# Varying a minibinder against an Actinomycetes carrier domain

The binder covered a largely helical surface of its target, a carrier domain-containing protein from Actinomycetes. On this surface, exposed leucine, isoleucine and phenylalanine side chains lay among serines, threonines, several acidic residues and a lysine.

Target sequence: MTQQTVTTAVEYHAQVSQIVNEELELEDGELTDSGHFIDDYDSDSLSLITVVSRIEKELGVAIPKTELGELFNLRLLVDAVVQYAKERADG

Starting minibinder, 76 residues: SEEGRPREELIEVFVDFLEISYDLALDEGSGPVARFYKKFKKDAKRYKKKYPEIFAEAERRFKKKLAAAKKAAAKQ

The predicted pose of the binder on its target:
């Protein structure tokens, strides 16, 4: 359980980073854990909504879309994905 | 990019957009959340101009969802 949770978090970080890079059209090395999606990447609102939709569709993790405004960088987004993946597995 | 998407898919994305905008407005946000809200407001003006019929349909669907949610909450 502990090892599986750590491995899952690393895997989710990689998968979420790929989705964000693709939807925000970022170049290699541009995306960081702390970069603000609006301030640092000038993200379009629809691209950000699409990121959350792709996470649900491709990773099976549903994040309440009403929380998107609190998930303004990669670190926060990945933490939410890990949290909701854990809640899904318990249910 | 919003161009080239099927009409129904774009309506659904705009419904999500409206739900998020509503929640952002309720937070009285400061700092990072406030910047998110300002971006969404600016984008909303652009989307309404570009896709007025689709955006209007999304607004109708969002209002129905919101009214249903409020009714369900009032029932306990």
């Amino acid at each position: 359980m502990t090892q599986q949770t750590v491995t899952t978090a690393v895997e989710y970080h990689a998968q979420v980073s790929q989705i964000v890079n693709e939807e925000l059209e970022l170049e290699d090395g541009e995306l960081t854990d702390s970069g603000h999606f609006i301030d640092d990447y000038d993200s379009d609102s629809l691209s950000l909504i699409t990121v959350v939709s792709r996470i649900e569709k491709e990773l099976g993790v549903a994040i309440p879309k009403t929380e998107l405004g609190e998930l303004f960088n990669l670190r926060l987004l990945v933490d939410a994905v890990v949290q909701y993946a854990k809640e899904r597995a318990d249910g | 990019s919003e161009e080239g998407r099927p009409r129904e898919e774009l309506i659904e994305v705009f419904v999500d957009f409206l739900e998020i905008s509503y929640d952002l407005a309720l937070d009285e946000g400061s700092g990072p959340v406030a910047r998110f809200y300002k971006k969404f407001k600016k984008d909303a003006k652009r989307y309404k101009k570009k896709y007025p019929e689709i955006f209007a349909e999304a607004e109708r669907r969002f209002k129905k969802k919101l009214a249903a949610a409020k009714k369900a909450a009032a029932k306990q």

The binder's first helix ran past target L46, I49, K65 and T66, while its second lay against target F72, I38, D44 and S45. All structures and outcomes here were computed by prediction and comparison, not measured. Each step made one or more substitutions in the working design, the best binder up to that point.

## Step 1. F17H+D27Q

After F17H+D27Q, the binder showed a predicted gain in affinity over the starting design. In the first helix, H17 kept the phenylalanine's packing against target S45 and I49 and added a hydrogen bond to S45. Q27 removed a negative charge from beside target E70. Either change could have helped, although binder R46 lost its salt bridge to target D44. Both substitutions were kept.

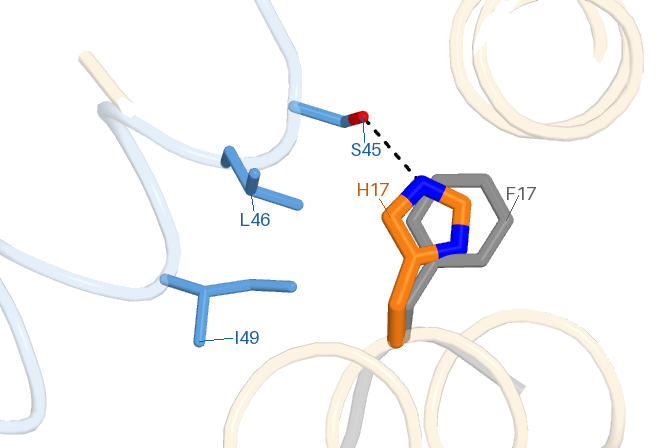
F17H beside target S45, L46 and I49, with the old side chain gray, the new one orange and target residues blue. Here and below, any dashes link polar atoms that lie close in one sampled model; some don't hold up in repeat predictions, and the text doesn't count them.

## Step 2. F36D

With F36D, the binder was predicted to hold the target far less firmly. From the second helix, F36 had rested against target H36, I38, L48, L68, G69 and F72. Aspartate hardly reached this mostly nonpolar patch, so the loss probably came from exchanging a broad ring for a short, charged group. F36 stayed.

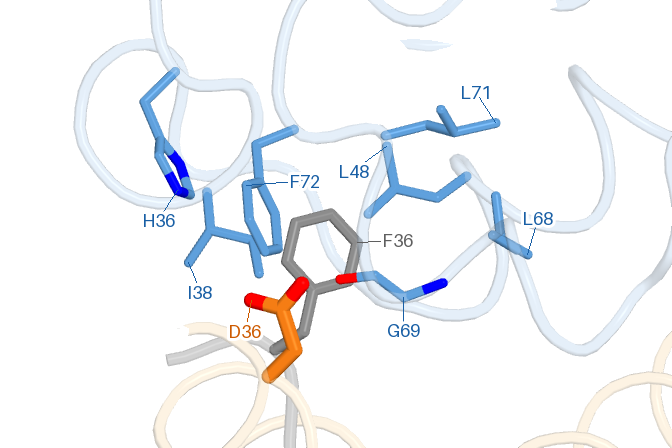
F36D among target H36, I38, L48, L68, G69 and F72.

## Step 3. D23I+Q27S

The D23I+Q27S variant was modelled as a stronger binder than the working design. D23 had touched only target T66, whereas I23 also lay against K65, whose long hydrocarbon stem suits a nonpolar neighbor. Binder E19 reached that lysine too, while F36 drew away from target H36 and L68. S27 made no lasting contact. The pair was carried forward with its separate effects unresolved.

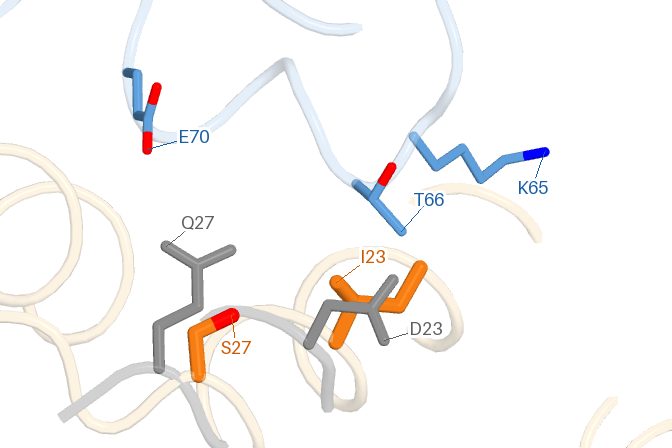
D23I+Q27S near target K65, T66 and E70.

## Step 4. F14P+F36W+F40H

After F14P+F36W+F40H, the binder showed a large loss in computed affinity. The three phenylalanines had covered target residues including L46, I38, F72 and I49. The variant could not be placed reliably, so its contacts offered no explanation. Proline can disrupt a helix, tryptophan adds bulk and histidine adds polarity, and any of these might have contributed. None was kept.

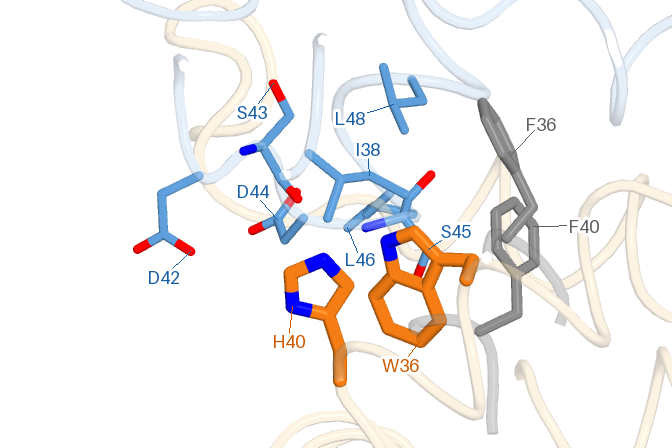
F36W+F40H laid onto the earlier design's pose, near target I38, D44, S45 and L48.

## Step 5. E2A+R5M

With E2A+R5M, the binder was expected to hold the target about as firmly. In the binder's N-terminal loop, A2 removed a like charge near target D44 but gave up most contact with L46. M5 lost the arginine's hydrogen bond and packing with target T50. Either these contacts mattered little or the effects cancelled. The working design was unchanged.

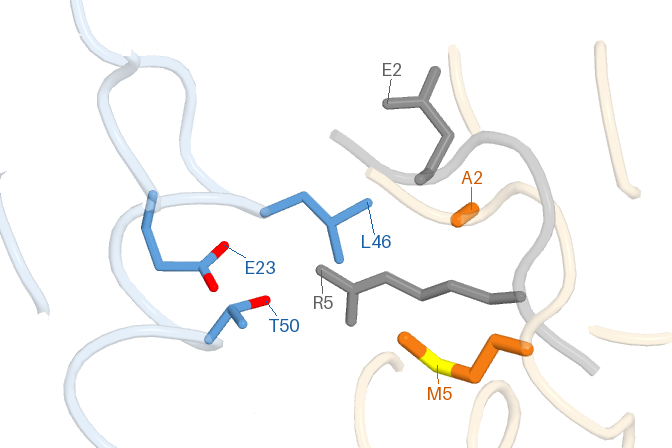
E2A+R5M near target E23, L46 and T50.

## Step 6. I20M+I23V+L24I

The I20M+I23V+L24I variant was predicted to be much the weaker binder. M20 met the same target residues as isoleucine, namely I49, K65 and L68, and I24 moved against target G69. The shorter V23 kept target T66 but lost K65. That lost packing may have mattered, though such modest changes did not explain the size of the decline. The variant was set aside.

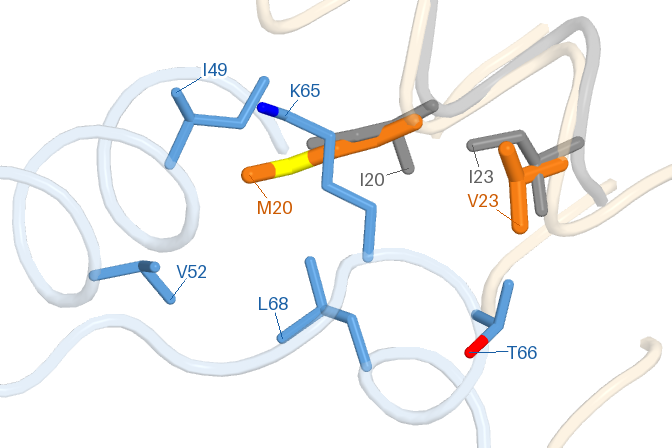
I20M+I23V beside target I49, K65, T66 and L68.

## Step 7. S27Q

After S27Q, the binder showed a gain in predicted affinity. Where serine had found no steady partner, the longer glutamine formed a hydrogen bond to the backbone of target T66. A backbone hydrogen bond also appeared between binder V33 and target G69. Q27 was adopted, and its advantage over serine implied that I23 had supplied the gain in step 3.

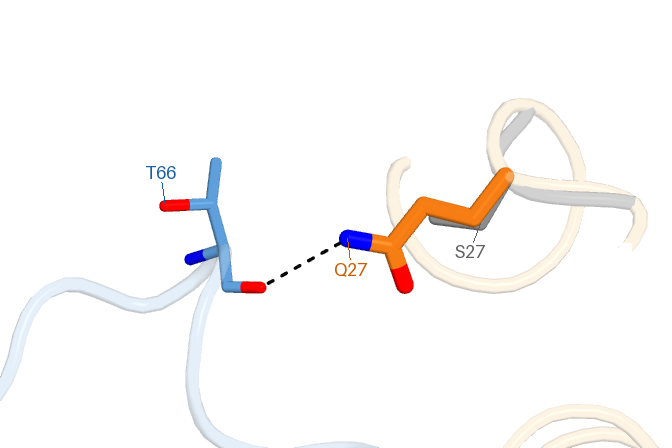
S27Q beside target T66.

## Step 8. I20E

With I20E, the modelled binder held the target less firmly. Glutamate still lay against target I49, K65 and L68, but a carboxylate in this largely hydrocarbon setting probably paid a price for shedding water. Binder D16 also lost its salt bridge to target K65. I20 was retained.

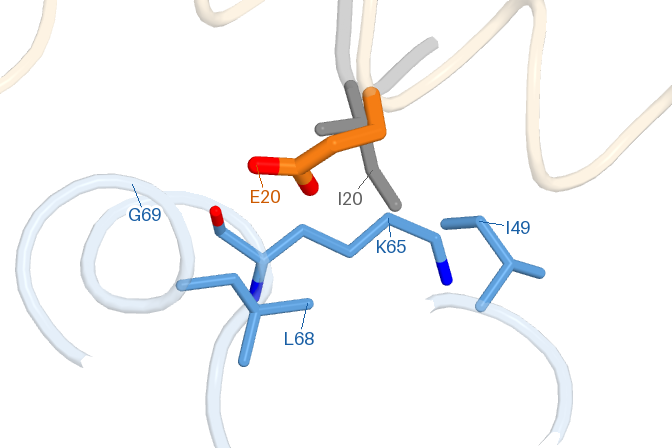
I20E among target I49, K65, L68 and G69.

## Step 9. I20L+I23Q

The I20L+I23Q variant was computed to be weaker than the working design. L20 preserved the isoleucine's partners, but Q23 touched target K65 without T66, and binder V33 lost its backbone bond to target G69. Added packing by binder R35 and F36 apparently did not compensate. Neither substitution was kept.

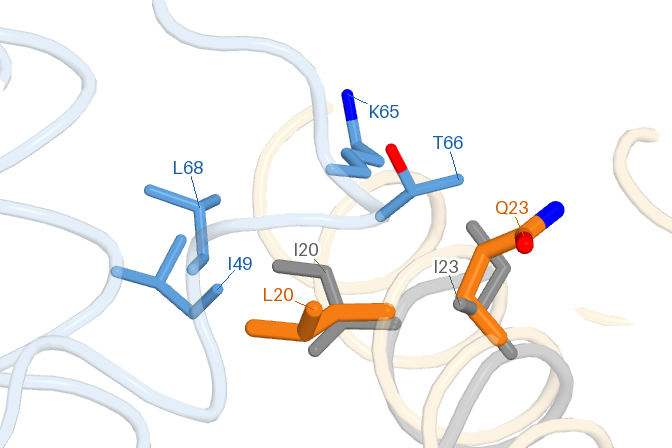
I20L+I23Q near target I49, K65, T66 and L68.

## Step 10. Q27D

After Q27D, the binder showed a predicted loss in affinity. The shorter aspartate made no hydrogen bond to the backbone of target T66, and the bond between binder V33 and target G69 disappeared as well. This mirrored step 7 and suggested that glutamine helped seat both helices. Q27 stayed.

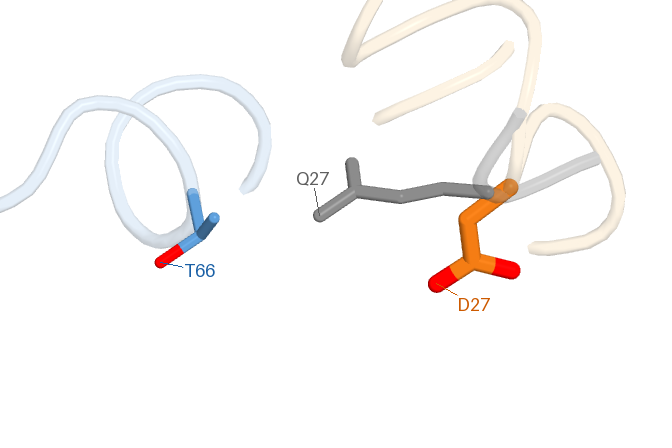
Q27D beside target T66.

## Step 11. P32Y+F40N

With P32Y+F40N, the binder was predicted to hold the target much less firmly. P32 had touched only target F72, while Y32 also spread over H36, I38, G69 and L71. However, binder R35 and F36 lost target I38, and the small, polar N40 only grazed target S45 and I49. The tyrosine may have displaced useful packing, or the asparagine may have left a gap. Both were discarded.

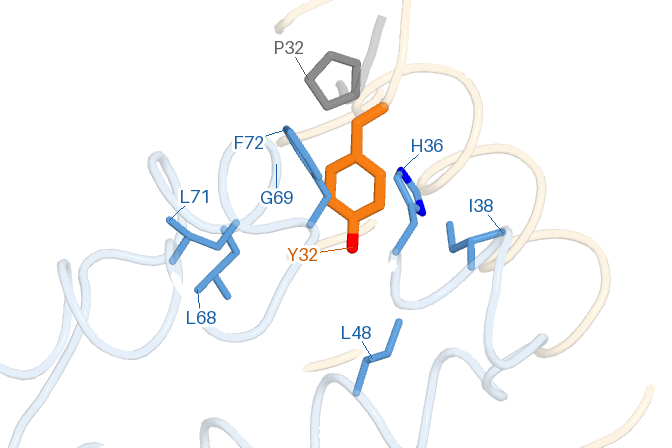
P32Y among target H36, I38, G69, L71 and F72.

## Step 12. D16Q

The D16Q variant was modelled as neither stronger nor weaker than the working design. Binder position 16 gave up its salt bridge and packing with target K65 for contact with target I49 and a hydrogen bond to S53. The exchange appeared roughly even, and D16 remained.

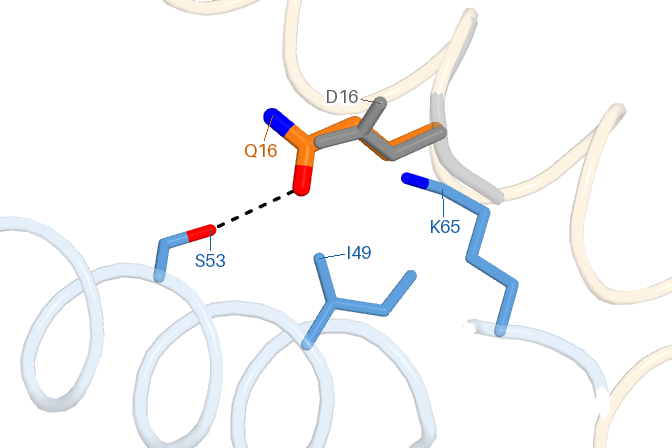
D16Q near target I49, S53 and K65.

## Step 13. Q27K+F36Y

After Q27K+F36Y, the binder showed a loss in computed affinity. K27 kept the bond to the backbone of target T66 and added a salt bridge to E70. Y36 retained the ring's packing and formed a hydrogen bond to the backbone of target L71. These gains did not explain the result, although binder V33 lost its bond to target G69, and burying polar groups can cost more than their new bonds repay. The pair was dropped.

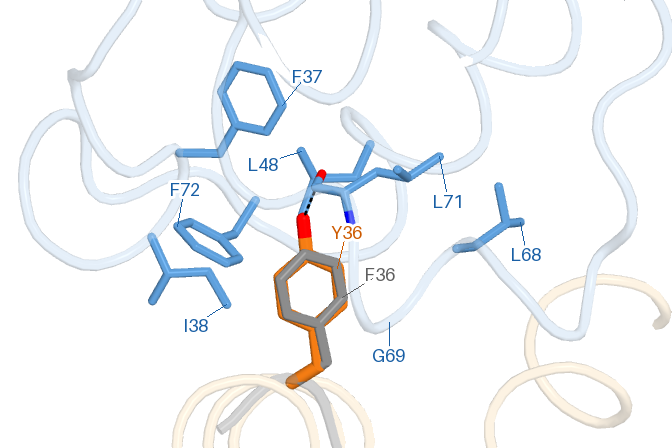
F36Y among target I38, L48, G69, L71 and F72.

## Step 14. I20Q+F40Y

With I20Q+F40Y, the binder was expected to hold the target far less firmly. Both original side chains had rested on target I49, and both replacements were more polar. That mismatch was a plausible cause, but no dependable binding arrangement emerged to confirm it. The working design stood.

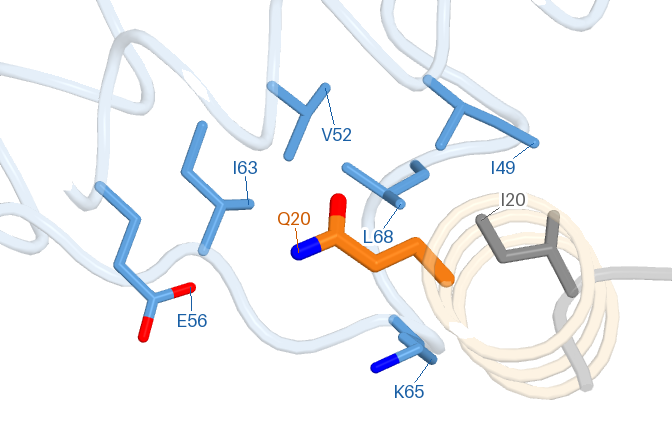
I20Q laid onto the earlier design's pose, near target I49, V52, K65 and L68.

## Step 15. R5M+V13R+I20V

The R5M+V13R+I20V variant was predicted to be the stronger binder. V13 had touched only target L46, whereas R13 stretched from the first helix across L46, T50 and S53. It also formed a hydrogen bond to target T50, replacing the one lost with binder R5. The smaller V20 kept target I49 and K65 but released L68. The arginine's reach was a possible source of the gain, though it was not tested alone. All three were carried forward.

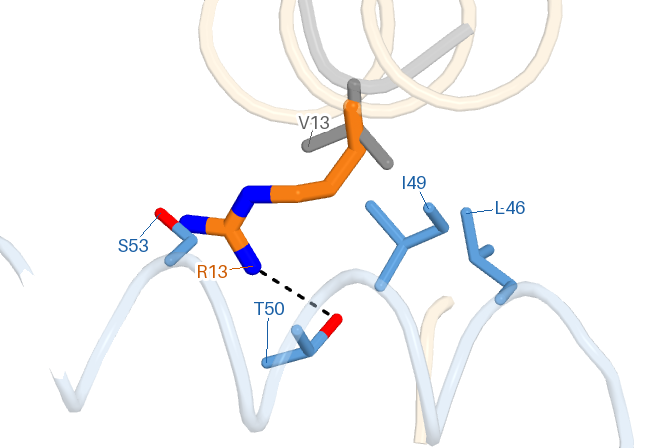
V13R beside target L46, I49, T50 and S53.

## Step 16. L10S+F40V

After L10S+F40V, the binder showed approximate parity in predicted affinity with the working design. L10 had only brushed target L46, so serine had little contact to lose. V40 kept target S45 but no longer reached I49, while binder H17, Q27 and V33 gained packing. An aromatic ring thus seemed dispensable at position 40 in this setting. The variant was not adopted.

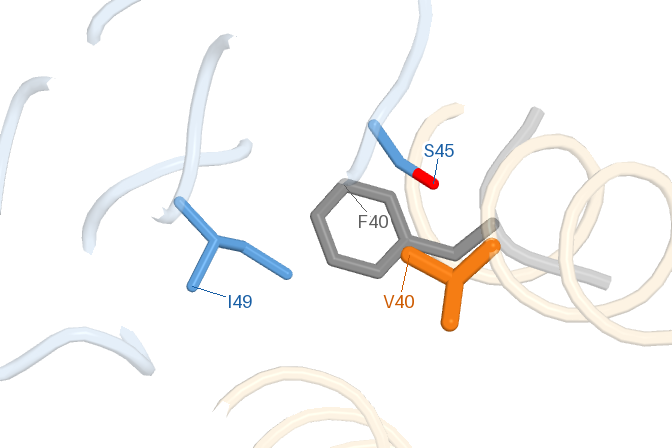
F40V beside target S45 and I49.

## Step 17. H17Q+I23H

With H17Q+I23H, the modelled binder held the target far less firmly. Q17 reproduced the histidine's hydrogen bond to target S45 and its packing. H23 kept target T66 but lost K65, and binder E19 lost its salt bridge to that lysine. The contacts pointed toward position 23 without excluding a cost at 17. Neither substitution was retained.

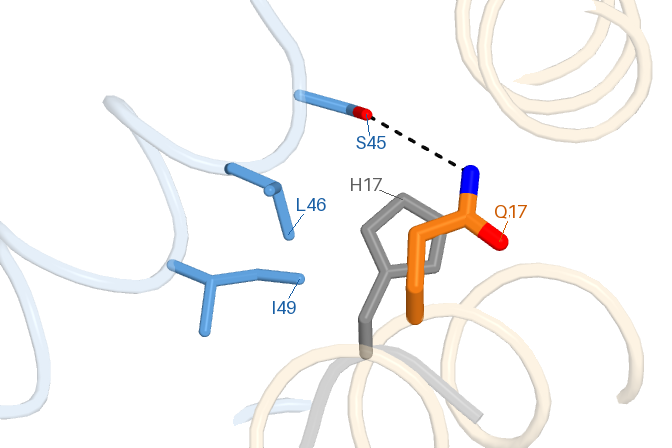
H17Q near target S45, L46 and I49.

## Step 18. L24I+D43Y

The L24I+D43Y variant was computed to be a much weaker binder, and its position on the target was uncertain. L24 had scarcely met target G69, but D43 had formed hydrogen bonds to both the backbone and side chain of target S45. A bulky tyrosine probably could not copy that arrangement, although L24I had also featured in the loss at step 6. Both were set aside.

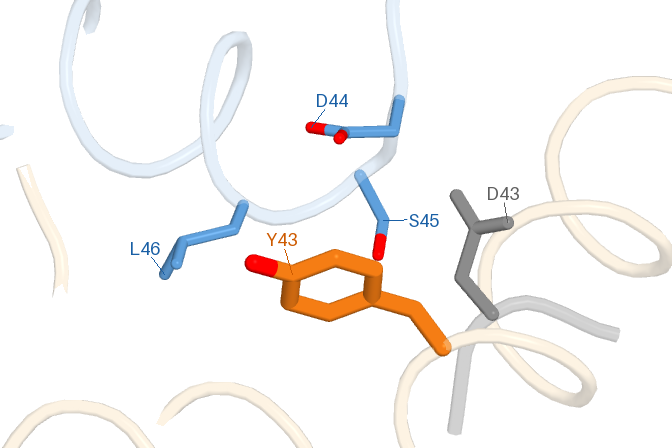
D43Y laid onto the earlier design's pose, beside target D44, S45 and L46.

## Step 19. M5N+I23Q

After M5N+I23Q, the binder showed a large predicted loss in affinity. N5 gave up only a glancing contact with target T50. Q23 kept target T66 but lost K65, binder R13 no longer lay against target T50, and binder D43 came near the like charge of target D44. Since position 5 had tolerated change before, I23Q seemed the likelier cause. The working design was kept.

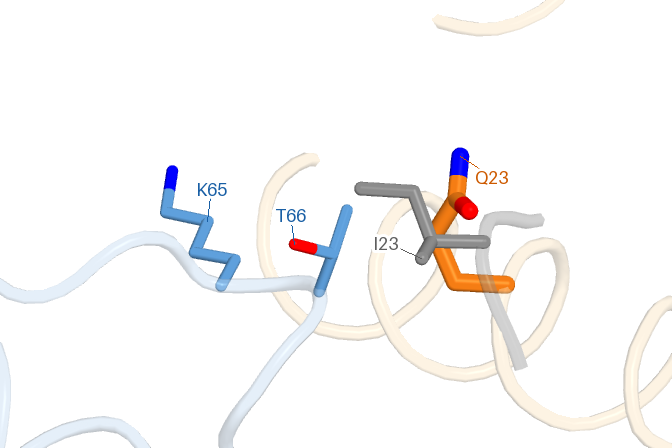
I23Q beside target K65 and T66.

## The final design and what the target favored

The best design was that of step 15, which differed from the start by R5M+V13R+F17H+I20V+D23I+D27Q. It was predicted to bind far more strongly than the start, with a confidently modelled interface.

Final sequence: SEEGMPREELIERFVDHLEVSYILALQEGSGPVARFYKKFKKDAKRYKKKYPEIFAEAERRFKKKLAAAKKAAAKQ

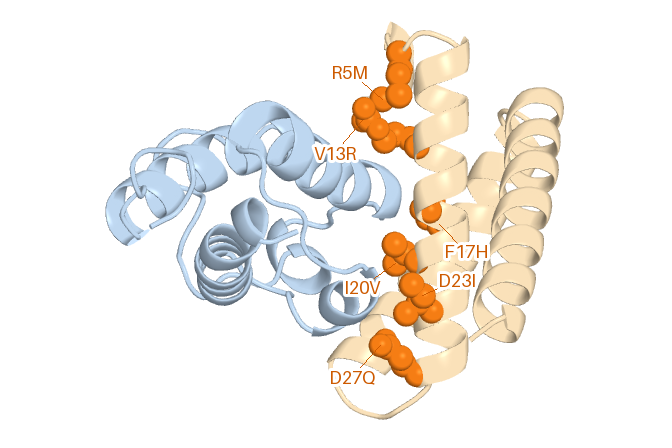
The final complex, with the target pale blue, the binder pale orange and side chains that differ from the start as orange spheres.

On the binder's first helix, the predictions favored isoleucine at 23, spanning target K65 and T66, and glutamine at 27, reaching the backbone of T66. Glutamine outperformed both serine and aspartate in single substitutions. Position 20 did best with a nonpolar, beta-branched side chain, valine or isoleucine, against target I49. Arginine at 13 and histidine at 17 each combined packing with a hydrogen bond to a target hydroxyl, though both were supported only in combination with other substitutions.

On the second helix, the predictions favored keeping phenylalanine at 36 against target I38, G69 and F72, and probably aspartate at 43 against target S45. Position 40 accepted phenylalanine or valine, while the binder's N-terminal loop appeared tolerant of change.

The clearest choices to avoid were acidic residues at binder positions 20, 27 and 36. Polar side chains at 23 or 40 and larger rings at 36 also accompanied predicted losses, though always alongside other changes. Extra contacts did not guarantee a gain, and the predictions generally favored nonpolar packing left intact, with hydrogen bonds arranged around it.